Design review of an antibody Fv against a Sphingomonas DUF2254 protein

An arginine in a loop was the most distinctive residue of this site, ringed in the starting model by charged and aromatic antibody side chains. It belonged to the target, a DUF2254 domain-containing protein from Sphingomonas, possibly represented here by a single domain. All structures and effects on binding came from a prediction model, and none was measured in a laboratory.

Target sequence: MDEDLYHAKRMEMIGGFFQVVLLASETEIDGERHAYINSTLAVDAIEHLLAAIIESSPHIKTRKDIRAITEMFEKRLRLGIEHLRQEFDRTGRRPFPVINAN

Starting design: VH: QVQLQESGGGLVQPRGSLKLSCAASGFTFSNFEMNWVRQAPGKGLEWVARISNKSDNYATYYADSVRDRFTISRDDSQSMLYLQMNNLKTEDTGIYYCVRDSNIGSFNYWGQGTTLTVSS VL: DIQLTQSPSSLAVSAGEKVTMNCKSSQNYYDSYYSPLMFAWYRQKPGQSPKLLIYWNSRRESGVPDRFTGSGSGTDFTLTISSVQAEDLAVYYCKQYGPDLTFGGGTKLEIK

Predicted complex (target, then binder):
């Protein structure tokens, strides 16, 4: 896949995923629309989606393959969280407007 | 109903100072981030400053063009937002809007604006 | 250094016509790798304060007529008015949600 096309499709997919989470989390307080994201629920749903995608991959066949990709994901997730924290420290803007852990 | 009313605009000489106020009503003021957005005559919108809510310890953020000259502040007990503007420049001329930042990541309520003119 | 480029800068149409205006972000792959591009659209009628029309790319704010539609993907976003009415005379601004709080330069819509 062409690199520019890959990044365009990736940005489209990420935007779509965020919109699904926001719409599923929309509620009304004082006659106004708000989003209060239940992070436990959102993470659980995303983990199931991720596992299904990985299971369907023709490149992931053995327990060794599973371990290798999950170790890669752990590292990339940590880097992503650190980057988003740095962006919040710089701008005061979180990726999601409101997160409720309960 | 949500209402935002700015006041304190006027005519100021370059390097002067002015403090804008915004009175808020119709919502729980302390739960919302608040912003100032300005519009030069005949020009587009420019974000100026933001102050977070109580849960984020009232952190403040500024556009590069006003950093170190402007100070945003709030008084949750009186539901008031403020903008202290120092060392004013002619390019600071415009209408200043008090804006509520929604929990949905958008500016859903705007005041009517107050006009600042910086001129010799 | 994120810029939002709106096009066209102005246009004039007859009532009842369909209008499309565009917003393009200069945000590159690295800046958007961890944060999605979420767009909002604002309308400013002559002599009035801006009003939110669309948020989260395509969701209409309460009270906004369904002739207003937001769409797009990646860095390219569009506001469409399916059948323009006289009251739609305004300047329209886009803004993205994220680390940068910039507005587009605006698209002025006039009714012939």
């Amino acid at each position: 896949m062409d690199e520019d096309l890959y990044h365009a499709k990736r940005m489209e997919m990420i935007g779509g995923f965020f919109q699904v989470v926001l719409l599923a989390s929309e509620t009304e307080i004082d006659g106004e629309r708000h989003a209060y994201i239940n992070s436990t629920l959102a993470v659980d749903a995303i983990e199931h989606l991720l596992a299904a995608i990985i299971e369907s991959s023709p490149h992931i066949k053995t327990r060794k393959d599973i371990r290798a990709i999950t170790e890669m994901f752990e590292k990339r997730l940590r880097l992503g969280i650190e980057h988003l924290r740095q962006e919040f420290d710089r701008t005061g803007r979180r990726p999601f407007p409101v997160i409720n852990a309960n | 109903q949500v209402q935002l009313q700015e006041s304190g605009g006027g005519l100021v000489q370059p390097r002067g100072s002015l403090k804008l106020s915004c009175a808020a009503s119709g919502f729980t003021f302390s739960n919302f981030e608040m912003n100032w957005v300005r519009q030069a005559p005949g020009k587009g919108l420019e974000w100026v400053a933001r102050i977070s809510n109580k849960s984020d310890n009232y952190a403040t953020y500024y556009a590069d063009s006003v950093r170190d000259r402007f100070t945003i502040s709030r008084d949750d007990s009186q539901s008031m937002l403020y903008l202290q503007m120092n060392n004013l420049k002619t390019e600071d001329t415009g209408i200043y809007y008090c804006v509520r930042d929604s929990n949905i990541g958008s500016f859903n309520y705007w005041g009517q604006g107050t006009t600042l003119t910086v001129s010799s | 250094d994120i810029q939002l480029t709106q096009s066209p800068s102005s246009l004039a149409v007859s009532a009842g016509e369909k209008v499309t205006m565009n917003c393009k972000s200069s945000q590159n792959y690295y800046d958007s790798y961890y944060s999605p591009l979420m767009f909002a659209w604002y309308r400013q009628k002559p002599g009035q304060s801006p009003k939110l029309l669309i948020y989260w790319n395509s969701r209409r704010e309460s009270g906004v007529p369904d002739r207003f539609t937001g769409s797009g993907s990646g860095t390219d976003f569009t506001l469409t008015i399916s059948s323009v009415q006289a009251e739609d005379l305004a300047v329209y601004y886009c803004k993205q949600y994220g680390p940068d709080l910039t507005f587009g330069g605006g698209t002025k819509l006039e009714i012939k």

Numbering runs sequentially along each chain, not by an antibody scheme. Binder residues are labelled heavy or light, and all others are the target's. Initially, heavy Glu33 and heavy Asp101 formed salt bridges with that arginine, Arg93. Light CDR-L1 lay across the target's helices, while CDR-L2 and heavy CDR-H3 met the strands around Glu26 and Arg33.

1. The first candidate had arginine in place of heavy Gly105 and alanine in place of light Ser35. The predicted outcome was a loss of affinity. The original residues had only grazed Pro97 and Leu84, respectively, and the candidate could not be placed with confidence. An arginine may have been too bulky for the glycine's space, though the swaps were not separated.

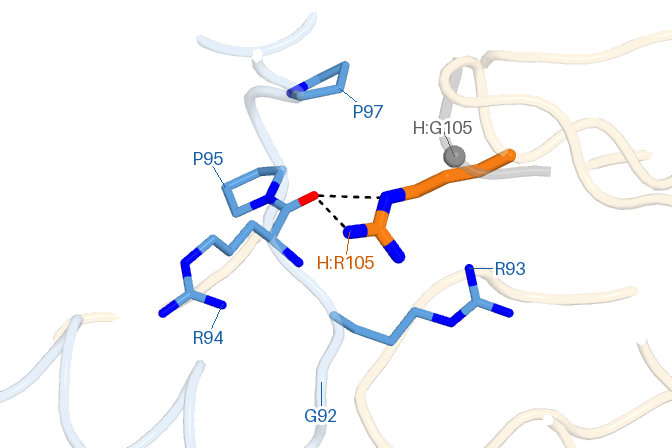
Arginine in place of heavy Gly105 near target Arg93, Pro95 and Pro97, with the old side chain gray, the new one orange and target residues blue. These views use one predicted model apiece and draw its polar contacts as dashes; a bond that most other predictions lack is treated as absent in the text.

2. Modelling aspartate in place of heavy Arg50 and tyrosine in place of light Arg59 suggested much poorer binding. Heavy Arg50 had hydrogen-bonded to the Thr91 backbone, and light Arg59 had paired with Glu26. No reliable pose emerged. Both arginines sat near positive target residues, but their contacts may have outweighed that repulsion.

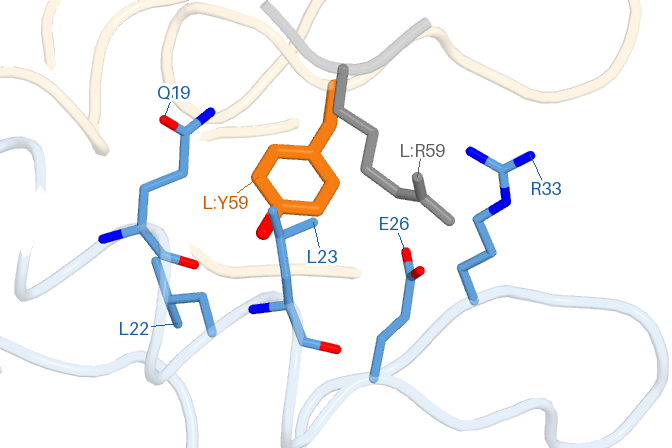
Tyrosine in place of light Arg59, overlaid on the earlier pose beside target Leu23, Glu26 and Arg33.

3. When serine in place of heavy Asn103 and aspartate in place of light Tyr33 were introduced, predicted binding was greatly weakened. The asparagine had hydrogen-bonded to His34, and the tyrosine had rested against Arg10. The new pose was uncertain, but both replacements were smaller and plausibly covered less surface.

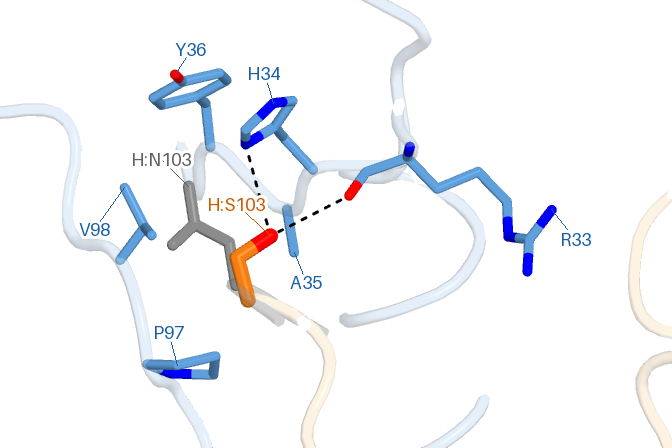
Serine in place of heavy Asn103, with target Arg33, His34 and Ala35.

4. Introducing phenylalanine in place of both light Tyr33 and light Tyr97 was predicted to lower binding sharply. The first had lain against Arg10, while the second had packed on Arg93 and hydrogen-bonded to the Arg94 backbone. Only hydroxyls were removed, so that bond may have mattered, but there was no dependable pose to check.

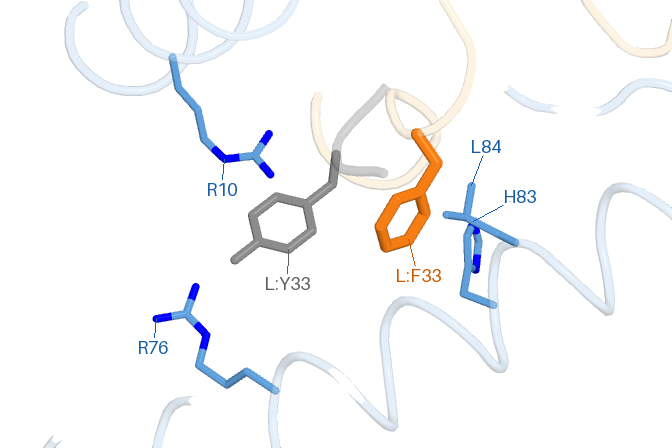
Phenylalanine in place of light Tyr33, overlaid on the earlier pose near target Arg10, Arg76 and His83.

5. For phenylalanine in place of heavy Ile104 and glutamate in place of light Ser62, the prediction was a large loss of affinity. The isoleucine had nestled against Arg33 and His34, and the serine had scarcely reached Arg33. The complex was unresolved. Glutamate might have complemented that arginine, while the ring may have fitted poorly.

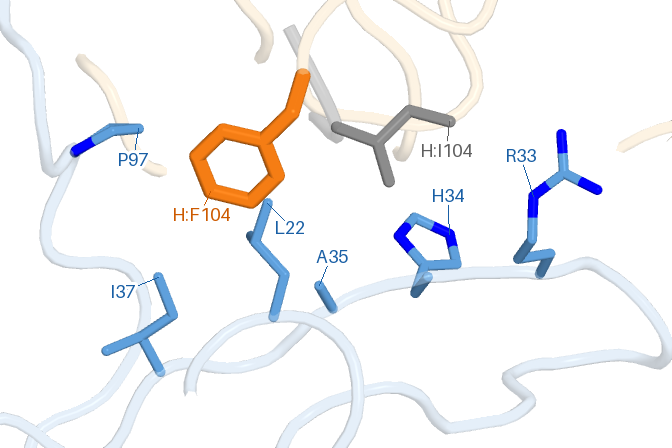
Phenylalanine in place of heavy Ile104, with target Arg33, His34 and Pro97.

6. Modelling asparagine in place of heavy Asp56 and tyrosine in place of light Gly98 suggested better binding. Heavy position 56 traded a salt bridge with Arg94 for packing on Phe88. Where glycine had brushed Arg93, the tyrosine covered Arg93, Arg94 and Pro95, and light Tyr33 now met Gly80 and His83. The added packing apparently compensated even for losing both salt bridges to Arg93. This pair was carried forward.

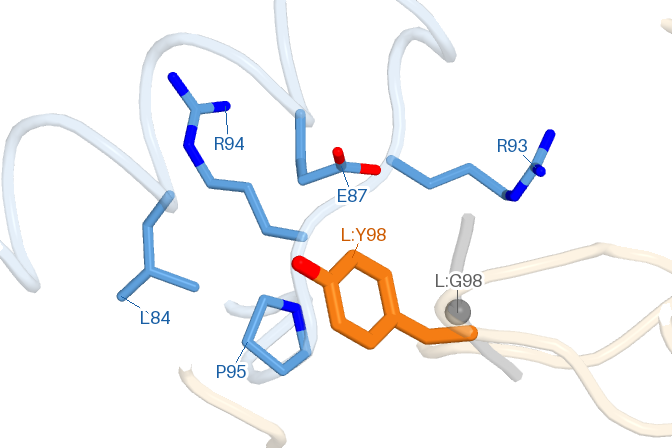
Tyrosine in place of light Gly98, with target Arg93, Arg94 and Pro95.

7. With tryptophan in place of light Tyr33 and asparagine in place of light Ser35, predicted binding was essentially unchanged. The larger ring met the same Gly80 and His83. The serine had packed on Pro95, whereas the asparagine only skimmed it, His83 and Leu84. Neither swap was kept.

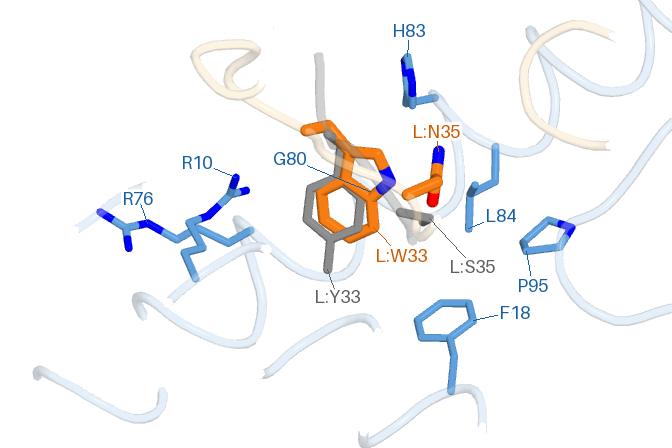
Tryptophan in place of light Tyr33 and asparagine in place of light Ser35, near target Gly80, His83, Leu84 and Pro95.

8. Introducing alanine in place of light Glu61 and arginine in place of light Pro99 was expected to lower binding greatly. The glutamate had been at the fringe of Arg33, and the proline's backbone had hydrogen-bonded to Arg93. Without a trustworthy pose, the loss could not be traced to either swap.

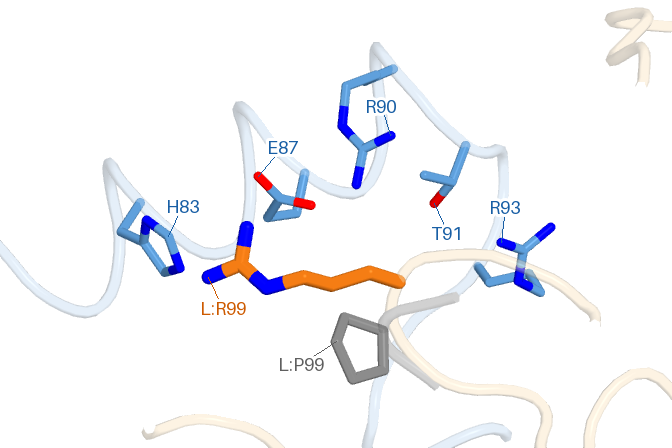
Arginine in place of light Pro99, overlaid on the earlier pose near target Glu87, Arg90 and Arg93.

9. The next candidate had asparagine in place of light Tyr55 and leucine in place of light Tyr98. Predicted affinity was about the same. The framework tyrosine's hydrogen bonds to Glu26 and Arg33 vanished, while heavy Asn103 gained one to the Ala35 backbone. Leucine still covered Arg93, Arg94 and Pro95, suggesting that this packing needed no aromatic ring. The best design so far stood.

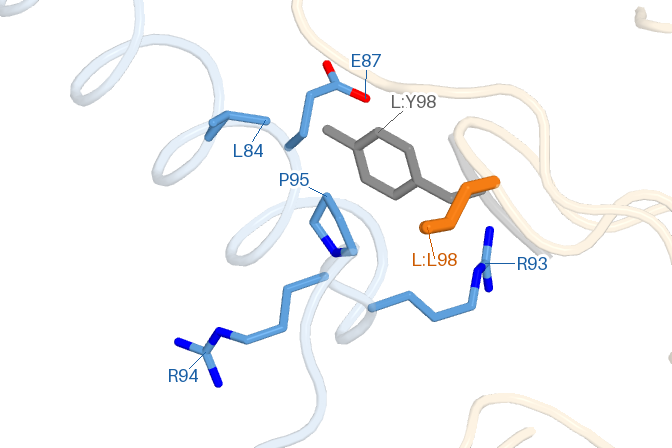
Leucine in place of light Tyr98, with target Arg93, Arg94 and Pro95.

10. Modelling proline in place of light Tyr33 and phenylalanine in place of light Tyr97 suggested far poorer binding. These tyrosines had packed on Gly80 and His83, and on Arg93 and Pro97, respectively. No confident placement was found. Proline may have distorted CDR-L1, though the phenylalanine swap was shared with candidate 4 and was also suspect.

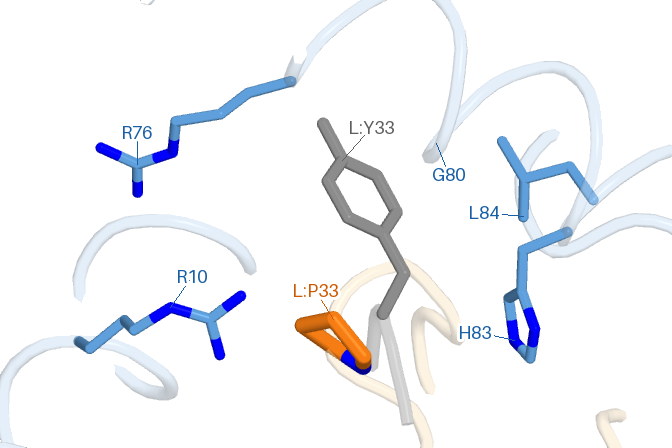
Proline in place of light Tyr33, overlaid on the earlier pose near target Gly80, His83 and Leu84.

11. When proline in place of light Tyr29 and tryptophan in place of light Tyr33 entered the best design so far, predicted binding improved. Proline kept the contact with Met11 but lost His7, and tryptophan stayed on Gly80 and His83. The contacts did not explain the gain. Since the tryptophan had appeared without benefit in candidate 7, proline may have helped by stiffening the loop. Both swaps were kept.

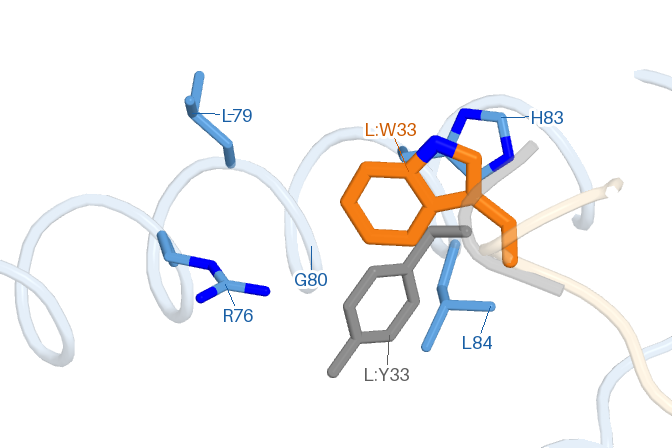
Tryptophan in place of light Tyr33, with target Arg76, Gly80, His83 and Leu84.

12. Introducing proline in place of light Ser32 and phenylalanine in place of light Met38 was predicted to lower binding substantially. The serine's backbone hydrogen bond to Arg10 disappeared, consistent with proline lacking an amide hydrogen. Methionine had touched Leu22 and Pro97, but phenylalanine met Pro95 instead, and heavy Ile104 left His34. Either swap may have shifted the fit.

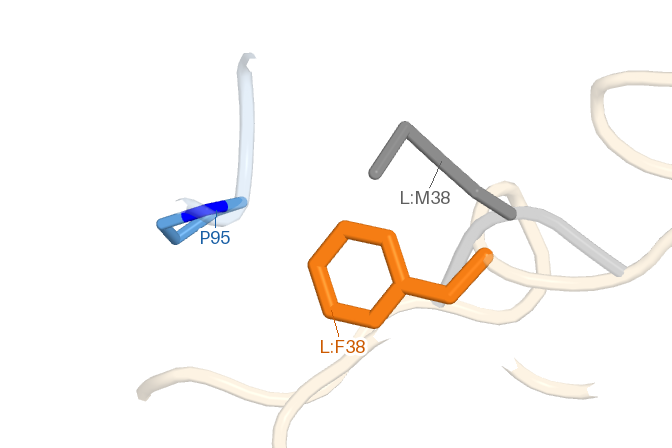
Phenylalanine in place of light Met38 beside target Pro95, with the old binder overlaid on the new pose.

13. For valine in place of heavy Ile104 and leucine in place of light Tyr30, the computed outcome was a large loss of affinity. Valine met Pro97 rather than His34. Leucine kept the tyrosine's contact with His7 but lost its packing on Glu3 and hydrogen bond to Asp4. Both smaller side chains apparently fell short of former partners.

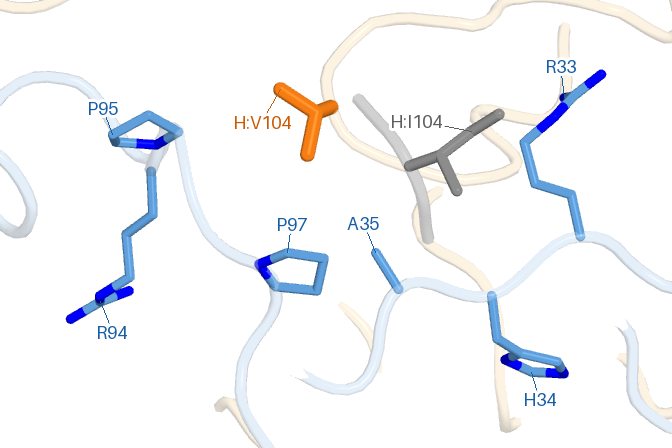
Valine in place of heavy Ile104, with target His34 and Pro97.

14. Modelling arginine in place of both heavy Ile104 and light Tyr30 suggested much poorer binding. Light Arg30 formed salt bridges with Glu3 and Asp4. Heavy Arg104 left His34 for Arg94, Pro95 and Pro97, while heavy Asn103 also lost His34 and heavy Arg50 lost its bond to Thr91. New ion pairs at the edge seemingly could not offset disruption at the centre.

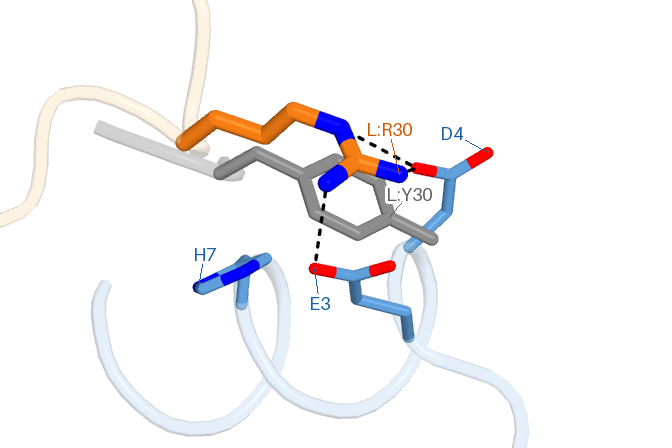
Arginine in place of light Tyr30, with target Glu3, Asp4 and His7.

15. With asparagine in place of light Ser35 and arginine in place of light Pro99, predicted binding improved. The serine had lacked a steady contact, whereas asparagine packed on Phe18 and Pro95 and hydrogen-bonded to the latter's backbone. Arginine exchanged the proline's backbone bond to Arg93 for one to Thr91, and paired with Glu87 despite nearby Arg90. Heavy Asp101 regained its salt bridge to Arg93. Neither swap had brought a gain in its earlier pairing, so context probably mattered. Both were carried forward.

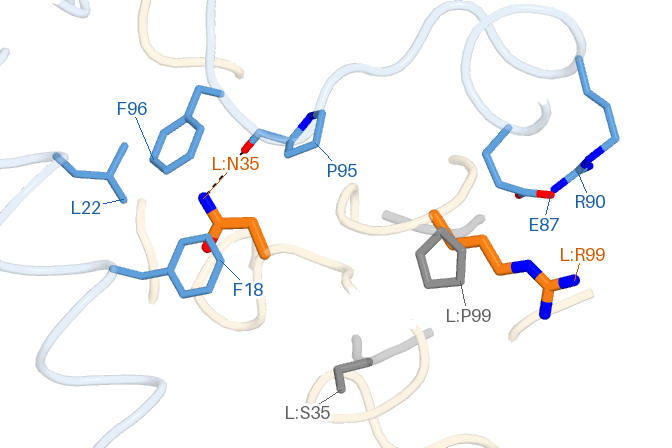
Asparagine in place of light Ser35 and arginine in place of light Pro99 near target Phe18, Glu87 and Pro95, with the old binder overlaid on the new pose.

16. Introducing alanine in place of heavy Ser55 and isoleucine in place of heavy Asn103 was expected to lower binding. The serine had made no lasting contact, and alanine only grazed target Ala101. Isoleucine packed on Arg33 instead of His34, and light Arg60 lost its backbone bond to Arg33. The branched side chain may have unsettled this strand contact.

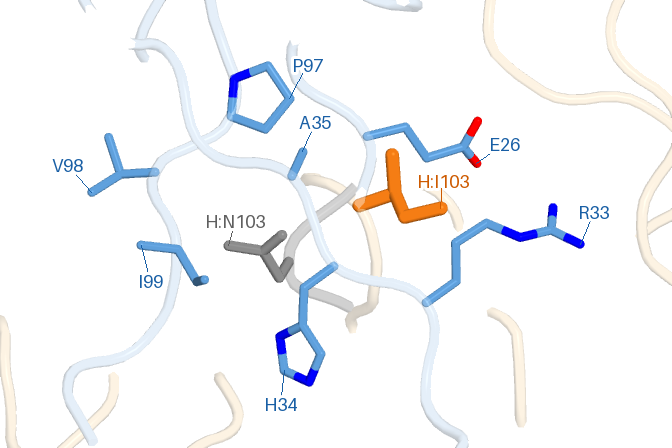
Isoleucine in place of heavy Asn103, with target Arg33, His34 and Ala35.

17. For glutamine in place of heavy Asn31 and phenylalanine in place of light Met38, the prediction was a large loss of affinity. The asparagine had no stable target partner, while methionine had rested on Leu22. The pose was uncertain, but together with candidate 12 this hinted that a rigid ring suited light position 38 poorly.

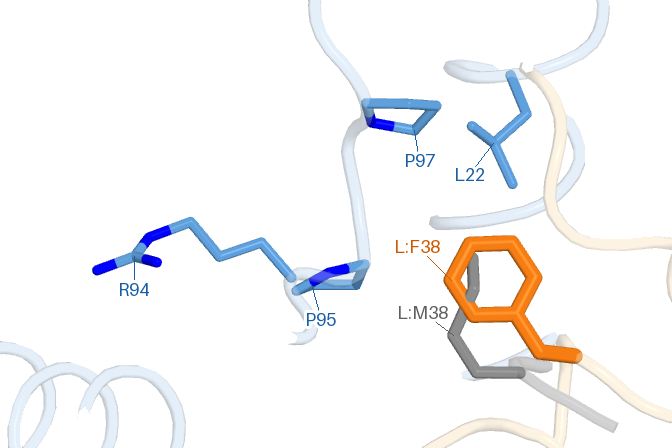
Phenylalanine in place of light Met38, with target Leu22, Pro95 and Pro97.

18. Modelling phenylalanine in place of light Tyr34 and aspartate in place of light Tyr55 suggested far poorer binding. The first tyrosine had hydrogen-bonded to Glu87, and the second to Glu26 and Arg33. No reliable pose remained. Asparagine had been tolerated at light position 55 in candidate 9, so repulsion from Glu26 or the lost hydroxyl at light position 34 seemed likelier causes than shortening alone.

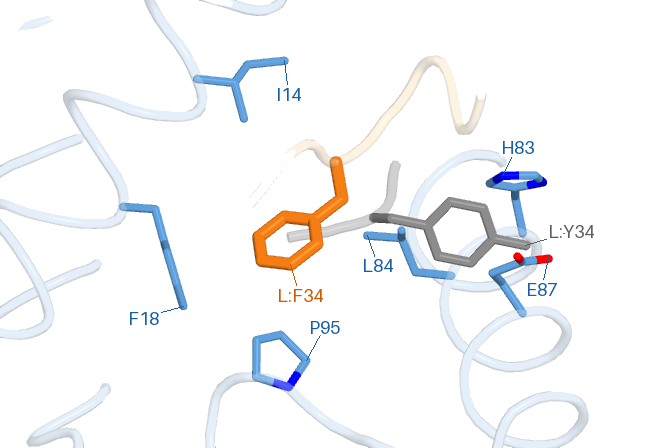
Phenylalanine in place of light Tyr34, with target His83, Leu84 and Glu87.

Candidate 15 was the best overall, with a confidently modelled interface and far better predicted binding than the start. It carried heavy Asn56 and light Pro29, Trp33, Asn35, Tyr98 and Arg99.

Final design: VH: QVQLQESGGGLVQPRGSLKLSCAASGFTFSNFEMNWVRQAPGKGLEWVARISNKSNNYATYYADSVRDRFTISRDDSQSMLYLQMNNLKTEDTGIYYCVRDSNIGSFNYWGQGTTLTVSS VL: DIQLTQSPSSLAVSAGEKVTMNCKSSQNPYDSWYNPLMFAWYRQKPGQSPKLLIYWNSRRESGVPDRFTGSGSGTDFTLTISSVQAEDLAVYYCKQYYRDLTFGGGTKLEIK

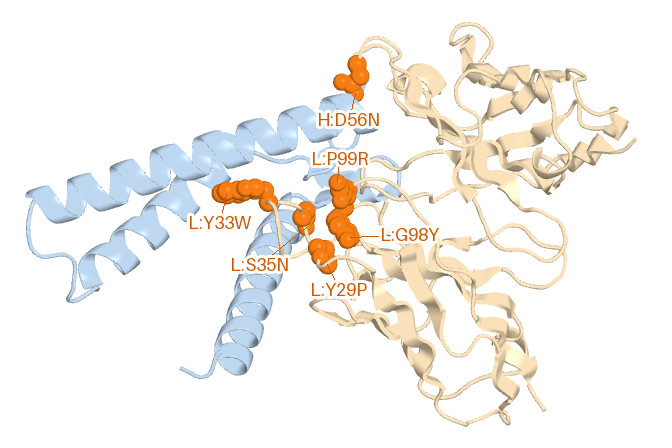
The whole final complex, with the target pale blue, the binder pale orange and side chains differing from the start as orange spheres.

Because swaps came in pairs, individual preferences remained inferences. On the helices, the predictions favored a large aromatic at light position 33 over Gly80, His83 and Leu84, and nonpolar light Pro36, Leu37, Met38 and Trp56 along Ile14, Phe18, Leu22 and Leu23. Glu87 was served by a hydroxyl and a positive charge, from light Tyr34 and light Arg99.

At the target loop, they favored acidic heavy Asp101 and aromatic light Tyr97 against Arg93, with heavy Arg50 and light Asn35 bonding to the backbones of Thr91 and Pro95. Tyrosine or leucine fitted light position 98, although its packing was absent from the final model. On the strands, they favored heavy Asn103 and heavy Ile104 against His34, and positive light Arg59 and heavy Arg100 opposite Glu26 and Glu32.

The predictions argued against phenylalanine at light positions 38 and 97, an acid beside Glu26, and replacing heavy Ile104, where smaller, aromatic and charged residues all accompanied large losses.